# A helical minibinder against a lipoyl-binding domain

How can a small helical protein grip a surface that offers little grease and a great deal of charge? The site on this target, a lipoyl-binding domain-containing protein from Alphaproteobacteria, consists of strands and loops rich in acidic and small polar side chains, with an exposed methionine and a lysine among them. A binder has to cover the nonpolar atoms and compensate the polar groups for the water they lose.

Target sequence: MTPIVVPEGLWEDGEDAVLSSWLYGEGDAVAEGSVVAEVMVGKTSYEMTAPAAGSLRIAVSEEAEVAGGTVIGHIA

Starting binder, an arginine-rich pair of helices: MRRITRRQRRRQRRLMRIFLRVQRALVRRLDAYFARLLARSGSRRSRRRIRELYRRAKRSLRRALFPIYVAALDL

A model of the two together, with the target as the first chain:
């Protein structure tokens, strides 16, 4: 399984960052590079991409807080 | 320059939560509509296209709502 990790350094420490949307569901097939989720911080939205092709396993639900380094899911 | 007061940060969190609630409510409507389309689909090709359209619609909905949230922060 390959983890989907929120990149470090996209925003300043202490900002409230939230996983705002999953674009794919649990078990969905995704291709490498597909945008699978969005993270919302202040006035900015960041796209999270699949690191590999496979089946999506969700670990963090929509509206949950996240930070750089958070594993939000896996590709199986 | 981009630093905000404690009061402004609390307001930002409140507006963000409202935005997320509105988004969730609208996405539930999309879910219901696309569930009906999938249930009536007879082929894998059709279902694949419906899922692609769903993802596009969901992304478009967010793109429409996000600027309203950003604008509200400035009020």
């Amino acid at each position: 399984m390959t983890p989907i990790v929120v990149p470090e350094g996209l925003w300043e420490d202490g900002e409230d960052a939230v996983l705002s949307s999953w674009l794919y569901g649990e078990g969905d097939a995704v291709a490498e590079g597909s945008v699978v989720a969005e993270v919302m911080v202040g006035k900015t939205s960041y796209e999270m991409t699949a690191p590999a092709a496979g089946s999506l396993r969700i670990a963090v639900s929509e509206e949950a807080e996240v930070a750089g380094g958070t594993v939000i899911g896996h590709i199986a | 320059m981009r630093r905000i007061t404690r009061r402004q940060r609390r307001r930002q969190r409140r507006l963000m939560r409202i935005f997320l609630r509105v988004q969730r409510a609208l996405v539930r409507r999309l879910d219901a509509y696309f569930a009906r389309l999938l249930a009536r689909s007879g082929s894998r090709r059709s279902r694949r296209r419906i899922r692609e359209l769903y993802r596009r619609a969901k992304r478009s909905l967010r793109r429409a709502l996000f600027p309203i949230y950003v604008a509200a922060l400035d009020l």

All structures and binding changes here are computational predictions, not experimental observations. Each mutant is built on the reference, the best design up to that point, and its replacements are dropped unless it becomes the new reference. Replacements always refer to the binder.

## The acidic rim and the serine strand

The first mutant is R24Q/R62I. Binder R24 forms a salt bridge with target E63, while binder R62 bridges to target E38 and hydrogen-bonds to target S20. This variant is predicted to perform far worse than the reference. Q24 only grazes target E62 and E63, and I62 rests against target S21. Trading two charged pairs for neutral contacts probably leaves the acids poorly compensated.

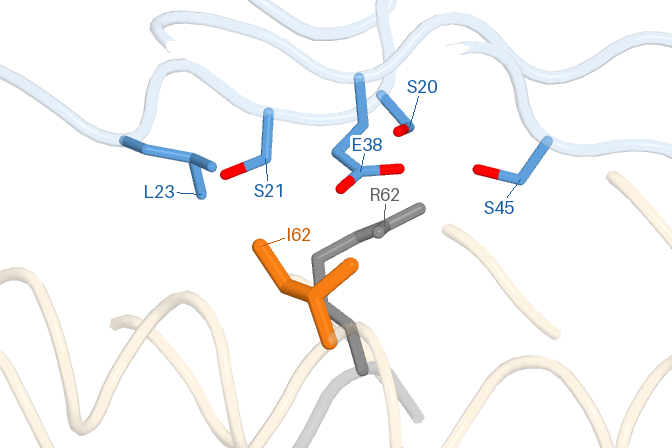
R62I near target S20, S21 and E38, with the old side chain gray, the new one orange and target residues blue. Only one of the repeated predictions is pictured each time, with dashes for its possible hydrogen bonds; the text goes by what most predictions agree on, which may be fewer bonds.

R9K/L20A alters binder R9, which engages target D16 and the G14 backbone, and binder L20, which lies against target S20 and E63. Adding the pair should make binding much weaker. No reliable bound arrangement emerges. Lysine keeps the charge, so lost leucine bulk is a plausible cause, although lysine also lacks arginine's hydrogen-bonding geometry.

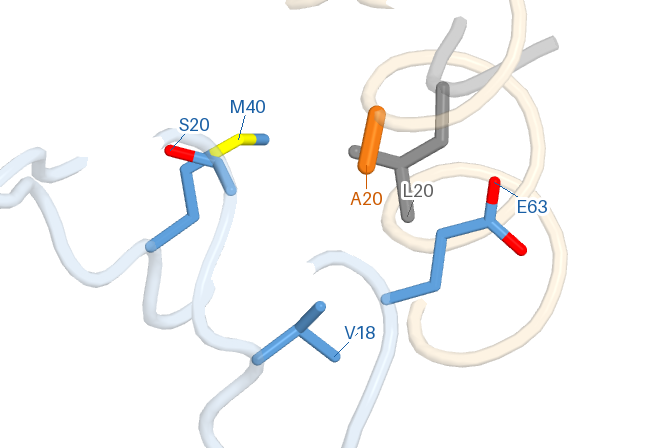
L20A beside target V18, S20, M40 and E63.

## Around the lysine loop

In R28G/E52A/L73V, only binder L73 starts with a persistent contact, against target K43. Following these replacements, the binder is expected to bind about as strongly as before. V73 still meets the lysine, and the other two positions stay clear of the target. A smaller nonpolar group seems to be enough here.

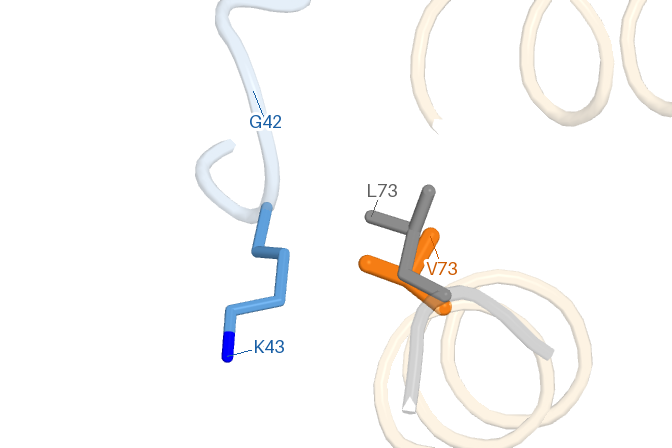
L73V next to target G42 and K43.

R44G/P67Q/L73A shortens the same partner of target K43 further and changes two binder residues with no lasting target contact. The computed outcome is no real change in binding. Even A73 reaches the lysine, suggesting that the full leucine contributes little. The salt bridge from binder R9 to target D16 also disappears without evident cost.

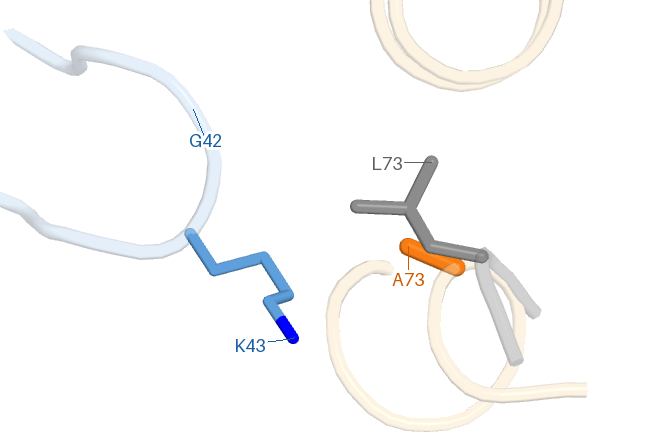
L73A next to target G42 and K43.

## Helix 1 and the methionine patch

M16R/R21A/Q23K changes binder M16, which covers target V18 and M40, binder Q23, which hydrogen-bonds to the target S20 backbone, and the noncontacting R21. Against the target, this variant is predicted to outperform the reference, and it becomes the new reference. R16 keeps the nonpolar contacts and adds a hydrogen bond to the backbone of target D16, while K23 preserves the bond to S20. Arginine may suit a greasy patch beside acids because it has both a hydrocarbon stem and a charged tip, but the gain belongs to all three replacements together.

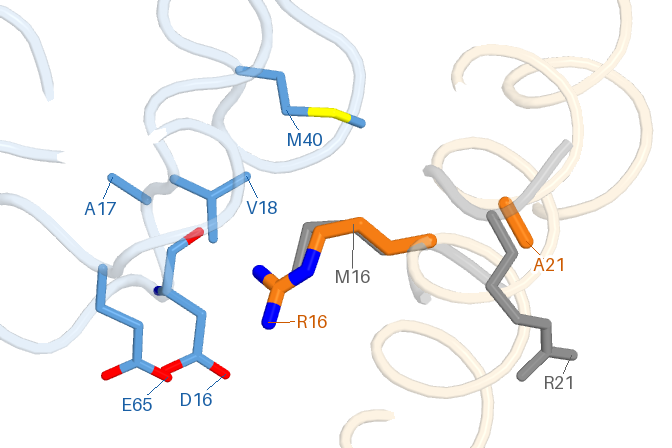
M16R and R21A, with target D16, V18 and M40.

R16E/R63N/L73F replaces that new arginine, along with binder R63, now paired with target E47, and binder L73, the neighbor of target K43. These replacements should weaken binding greatly. The model cannot place the binder with confidence. A carboxylate near target D16 and the loss of two positive charges are likely liabilities on so acidic a surface.

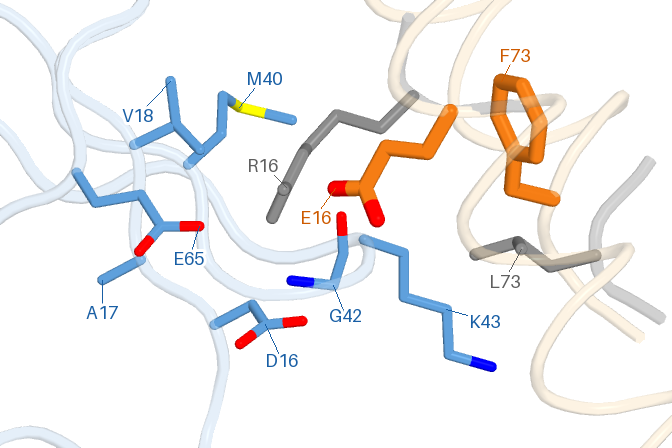
R16E and L73F, with target D16, V18, M40 and K43.

R13K/R24Y/R63N changes the binder arginines that bridge to target D16, E63 and E47, respectively. The resulting binder is expected to bind more weakly. K13 holds its salt bridge, but Y24 only brushes the target and N63 loses steady contact. Binder R59 also lets go of target E47, so reduced charge pairing is a reasonable explanation.

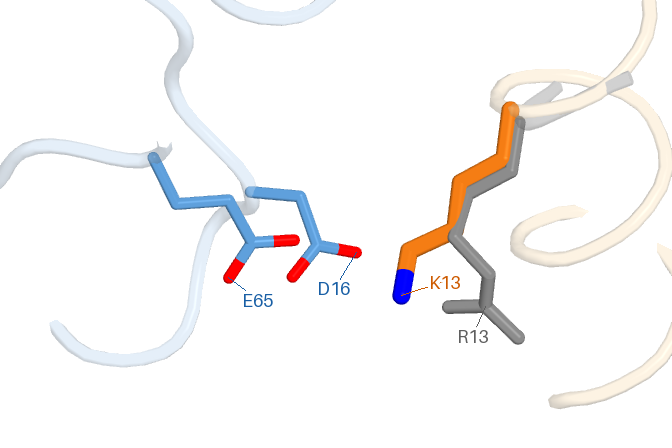
R13K near target D16 and E65.

R16H/K58Q/Y69R involves three hydrogen bonds to the target backbone: binder R16 to D16, K58 to W22 and Y69 to G42. R16 and Y69 also lie against target M40. The predicted outcome is a large loss of binding. With no dependable complex to inspect, one can only infer that changing several donors and the methionine's cover at once is too disruptive.

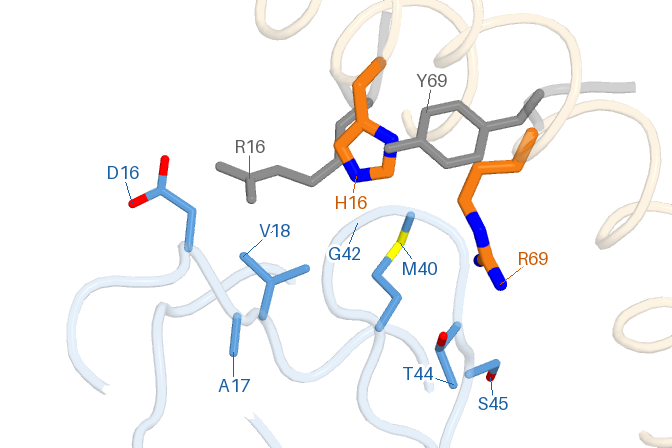
R16H and Y69R laid onto the earlier design's pose, near target D16, V18, M40 and G42.

## The aromatic cluster and the flanks of helix 2

F19I/R59P replaces binder F19, which touches target M40, and binder R59, which lies along target L23 and V35 and bridges to E47. This variant performs far worse than the reference in the prediction. I19 no longer holds the methionine, P59 keeps only L23, and binder R16 loses its backbone hydrogen bond. Proline, having no amide hydrogen, may also distort helix 2.

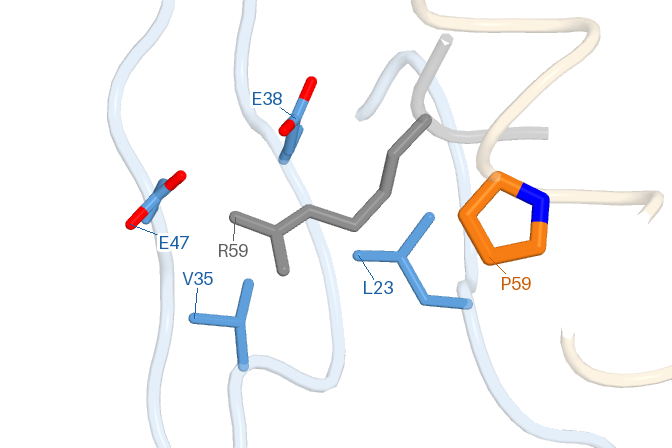
R59P among target L23, V35, E38 and E47.

In L20P/F66N/L73H, the original binder residues contact target S20 and E63 (L20), target M40 and K43 through S45 (F66), and target K43 (L73). Adding these replacements should make binding far weaker. No trustworthy docking results. A proline within helix 1 and the removal of a broad aromatic contact could each account for that.

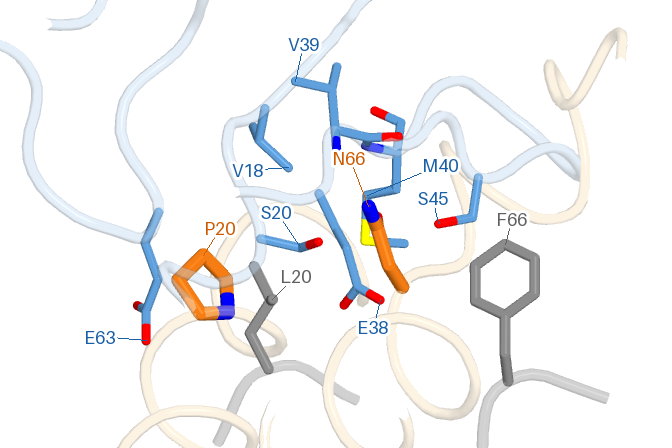
F66N and L20P laid onto the earlier design's pose, with target S20, M40, S45 and E63.

F66H/Y69H changes two binder rings that sit against target M40 and the adjoining loop. Following this pair, the binder is predicted to bind much more weakly. Its position on the target becomes uncertain. Histidine is aromatic but smaller and more polar, so it probably covers methionine less well, and it may not reach the target G42 backbone as tyrosine does.

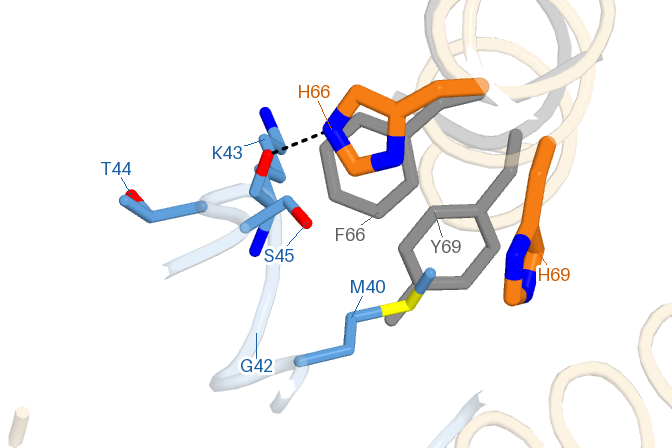
F66H and Y69H, with target M40, G42, K43, T44 and S45.

M1E/R59K/L73H alters binder M1, which in the reference touches target E12, binder R59, the partner of target L23, V35 and E47, and binder L73, beside target K43. The modelled outcome is a loss of binding. E1 has no lasting contact, K59 scarcely reaches E47, and H73 stays on the lysine. Charge alone may be insufficient at position 59, though an acid near target E12 could also hurt.

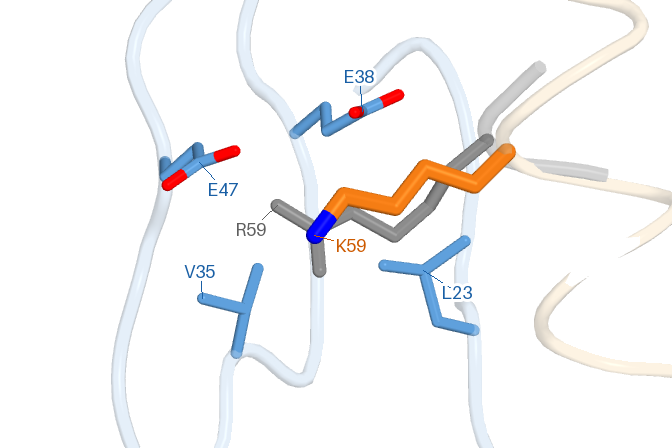
R59K among target L23, V35, E38 and E47.

M1H/L20M/V70W changes the binder residues touching target E12, target S20 and E63, and target K43, respectively. Against the target, the variant is predicted to fall far short of the reference. No convincing complex is found. Tryptophan may crowd the lysine loop, or flexible methionine may fit less well than branched leucine. All three mutants at position 20 fare badly, though each carries other replacements.

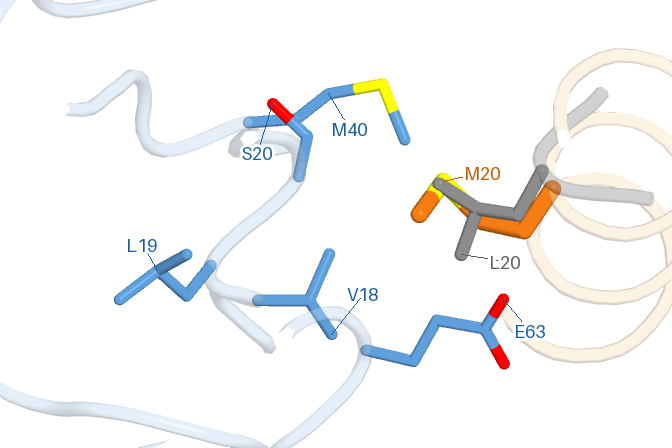
L20M beside target V18, S20, M40 and E63.

F19W/Y69S enlarges one binder ring on target M40 and removes another, which also hydrogen-bonds to target G42. The pair should weaken binding substantially. The binding geometry is left unresolved. Serine is probably too short for either of tyrosine's roles, and extra bulk at position 19 need not fill the space it leaves.

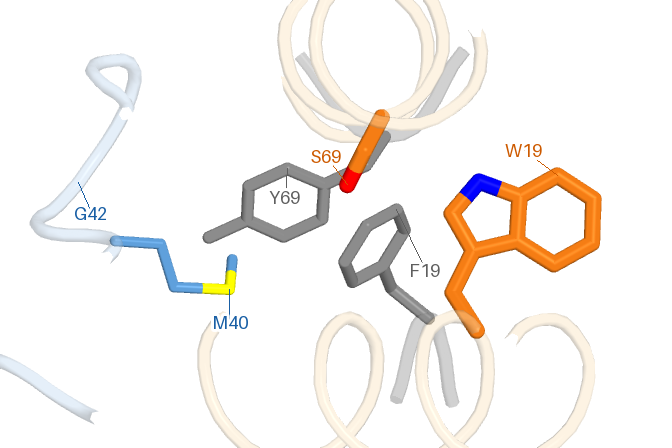
Y69S and F19W laid onto the earlier design's pose, with target M40 and G42.

## The chain ends and the faces of helix 1

M1F/R16F/D74E replaces binder M1, next to target E12, binder R16, on target D16, V18 and M40, and binder D74, salt-bridged to target K43. Afterward, the binder is expected to bind far more weakly. Its placement cannot be established. Phenylalanine at 16 offers neither a hydrogen-bond donor nor a flexible stem, which may matter, but the other replacements cannot be excluded.

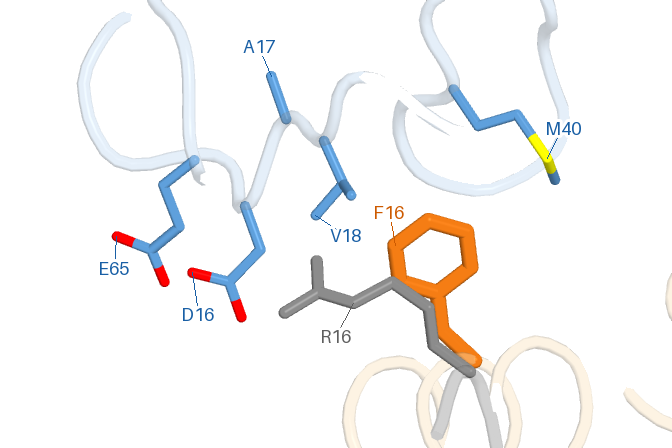
R16F near target D16, V18 and M40.

R16Q/R24Q neutralizes the binder arginine on the target V18 and M40 patch and the one paired with target E63. The predicted outcome is a large loss of binding. Q16 retains both the nonpolar contacts and the backbone hydrogen bond, whereas Q24 only skims the glutamates. Since the contacts at 16 survive, the likelier causes are the missing salt bridge and the lower positive charge.

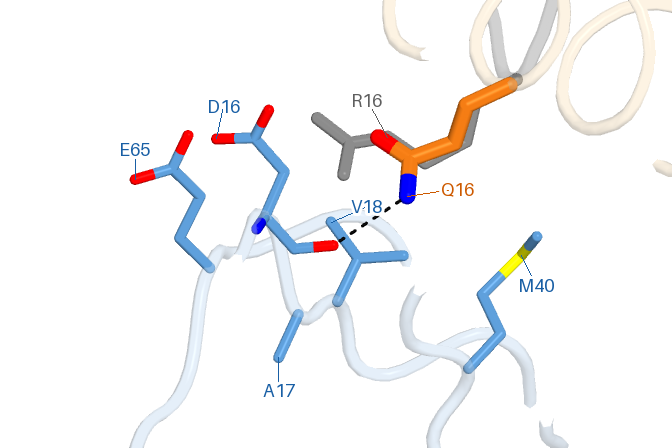
R16Q near target D16, V18 and M40.

M1S/L26V shortens binder M1, which touches target E12, and binder L26, which has no regular target contact. This variant is predicted to perform better than the reference and takes its place. S1 makes only a glancing contact with E12, V26 stays off the target, and binder R62 gains a salt bridge to target E47. A subtle repositioning is possible, but the contacts at the replaced positions do not explain the gain.

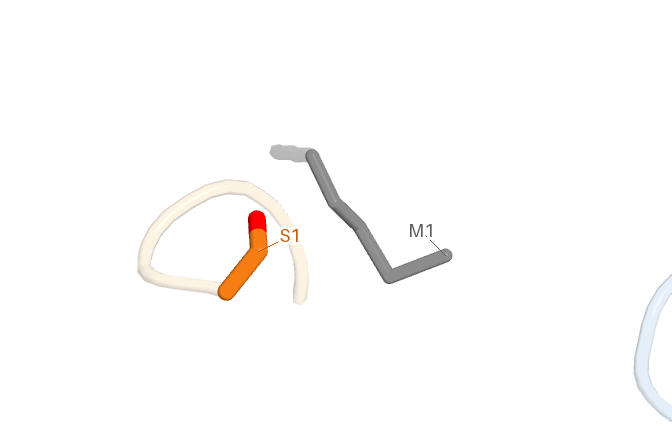
M1S, with the old binder laid onto the new pose and no target residue close enough to draw.

R14E/L75Q changes two binder residues that make no sustained contact with the target. Adding them should leave binding essentially unchanged. Neither new side chain engages the target. That even a charge reversal is tolerated suggests that where a charge sits matters more than the total.

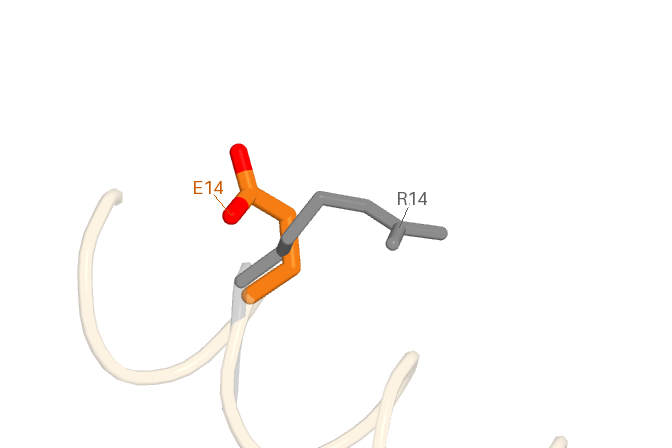
R14E, with no target residue close enough to draw.

R13K/I18E replaces binder R13, which bridges to target D16, and the noncontacting binder I18. Following these replacements, the binder is predicted to bind more weakly. K13 keeps the bridge and E18 stays off the target, while binder K58 loses target E62 and binder R63 gains target E47. These contacts give no clear explanation. Both mutants containing R13K lose ground, which hints at a preference for arginine without isolating it.

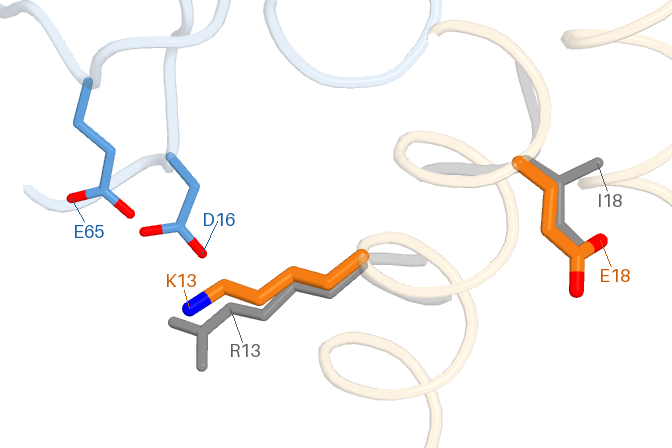
R13K and I18E, with target D16 and E65.

## What the target wants

The best design carries M1S/M16R/R21A/Q23K/L26V and is predicted to bind far better than the start, with a confidently modelled interface.

Final binder: SRRITRRQRRRQRRLRRIFLAVKRAVVRRLDAYFARLLARSGSRRSRRRIRELYRRAKRSLRRALFPIYVAALDL

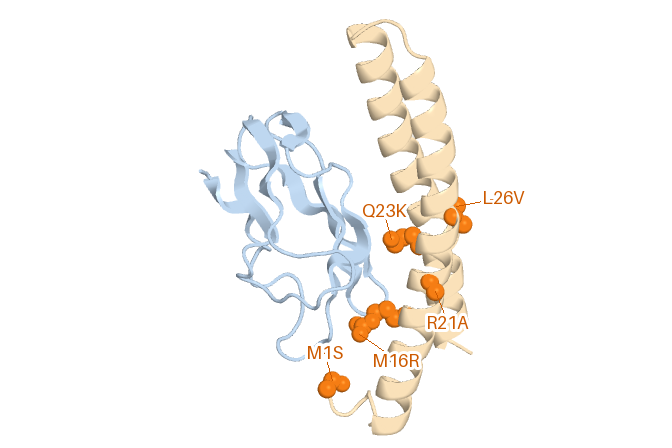
The final complex, with the target pale blue, the binder pale orange and side chains that differ from the start as orange spheres.

The predictions favor a nonpolar center surrounded by well-placed positive charges. Binder F19, F66 and Y69 cover target M40, with the tyrosine also bonding to the G42 backbone, and binder L20 fits against target S20 and E63. Arginine is the favored residue at binder position 16, where it lies across target V18 and M40, although its backbone hydrogen bond is not retained in the final model.

Around this center, the predictions favor arginine at binder position 13 for target D16, at 24 for E63, at 59 for E47 and at 62 for E38 and E47. Binder K23 and K58 donate hydrogen bonds to the target backbone, K58 also pairs with target E62, and binder R55 lies against target L23 and Y24. Target K43 is met by binder V70, D74 and a nonpolar residue at 73, which can be as small as alanine.

The models disfavor neutralizing the arginines that face target acids, resizing the central rings or making them more polar, replacing binder L20, and introducing proline at helical contact positions. Binder positions 14, 28, 44, 52, 67 and 75 appear tolerant of change. Because every mutant combines replacements, these preferences are inferred from patterns, and no single replacement has been tested alone.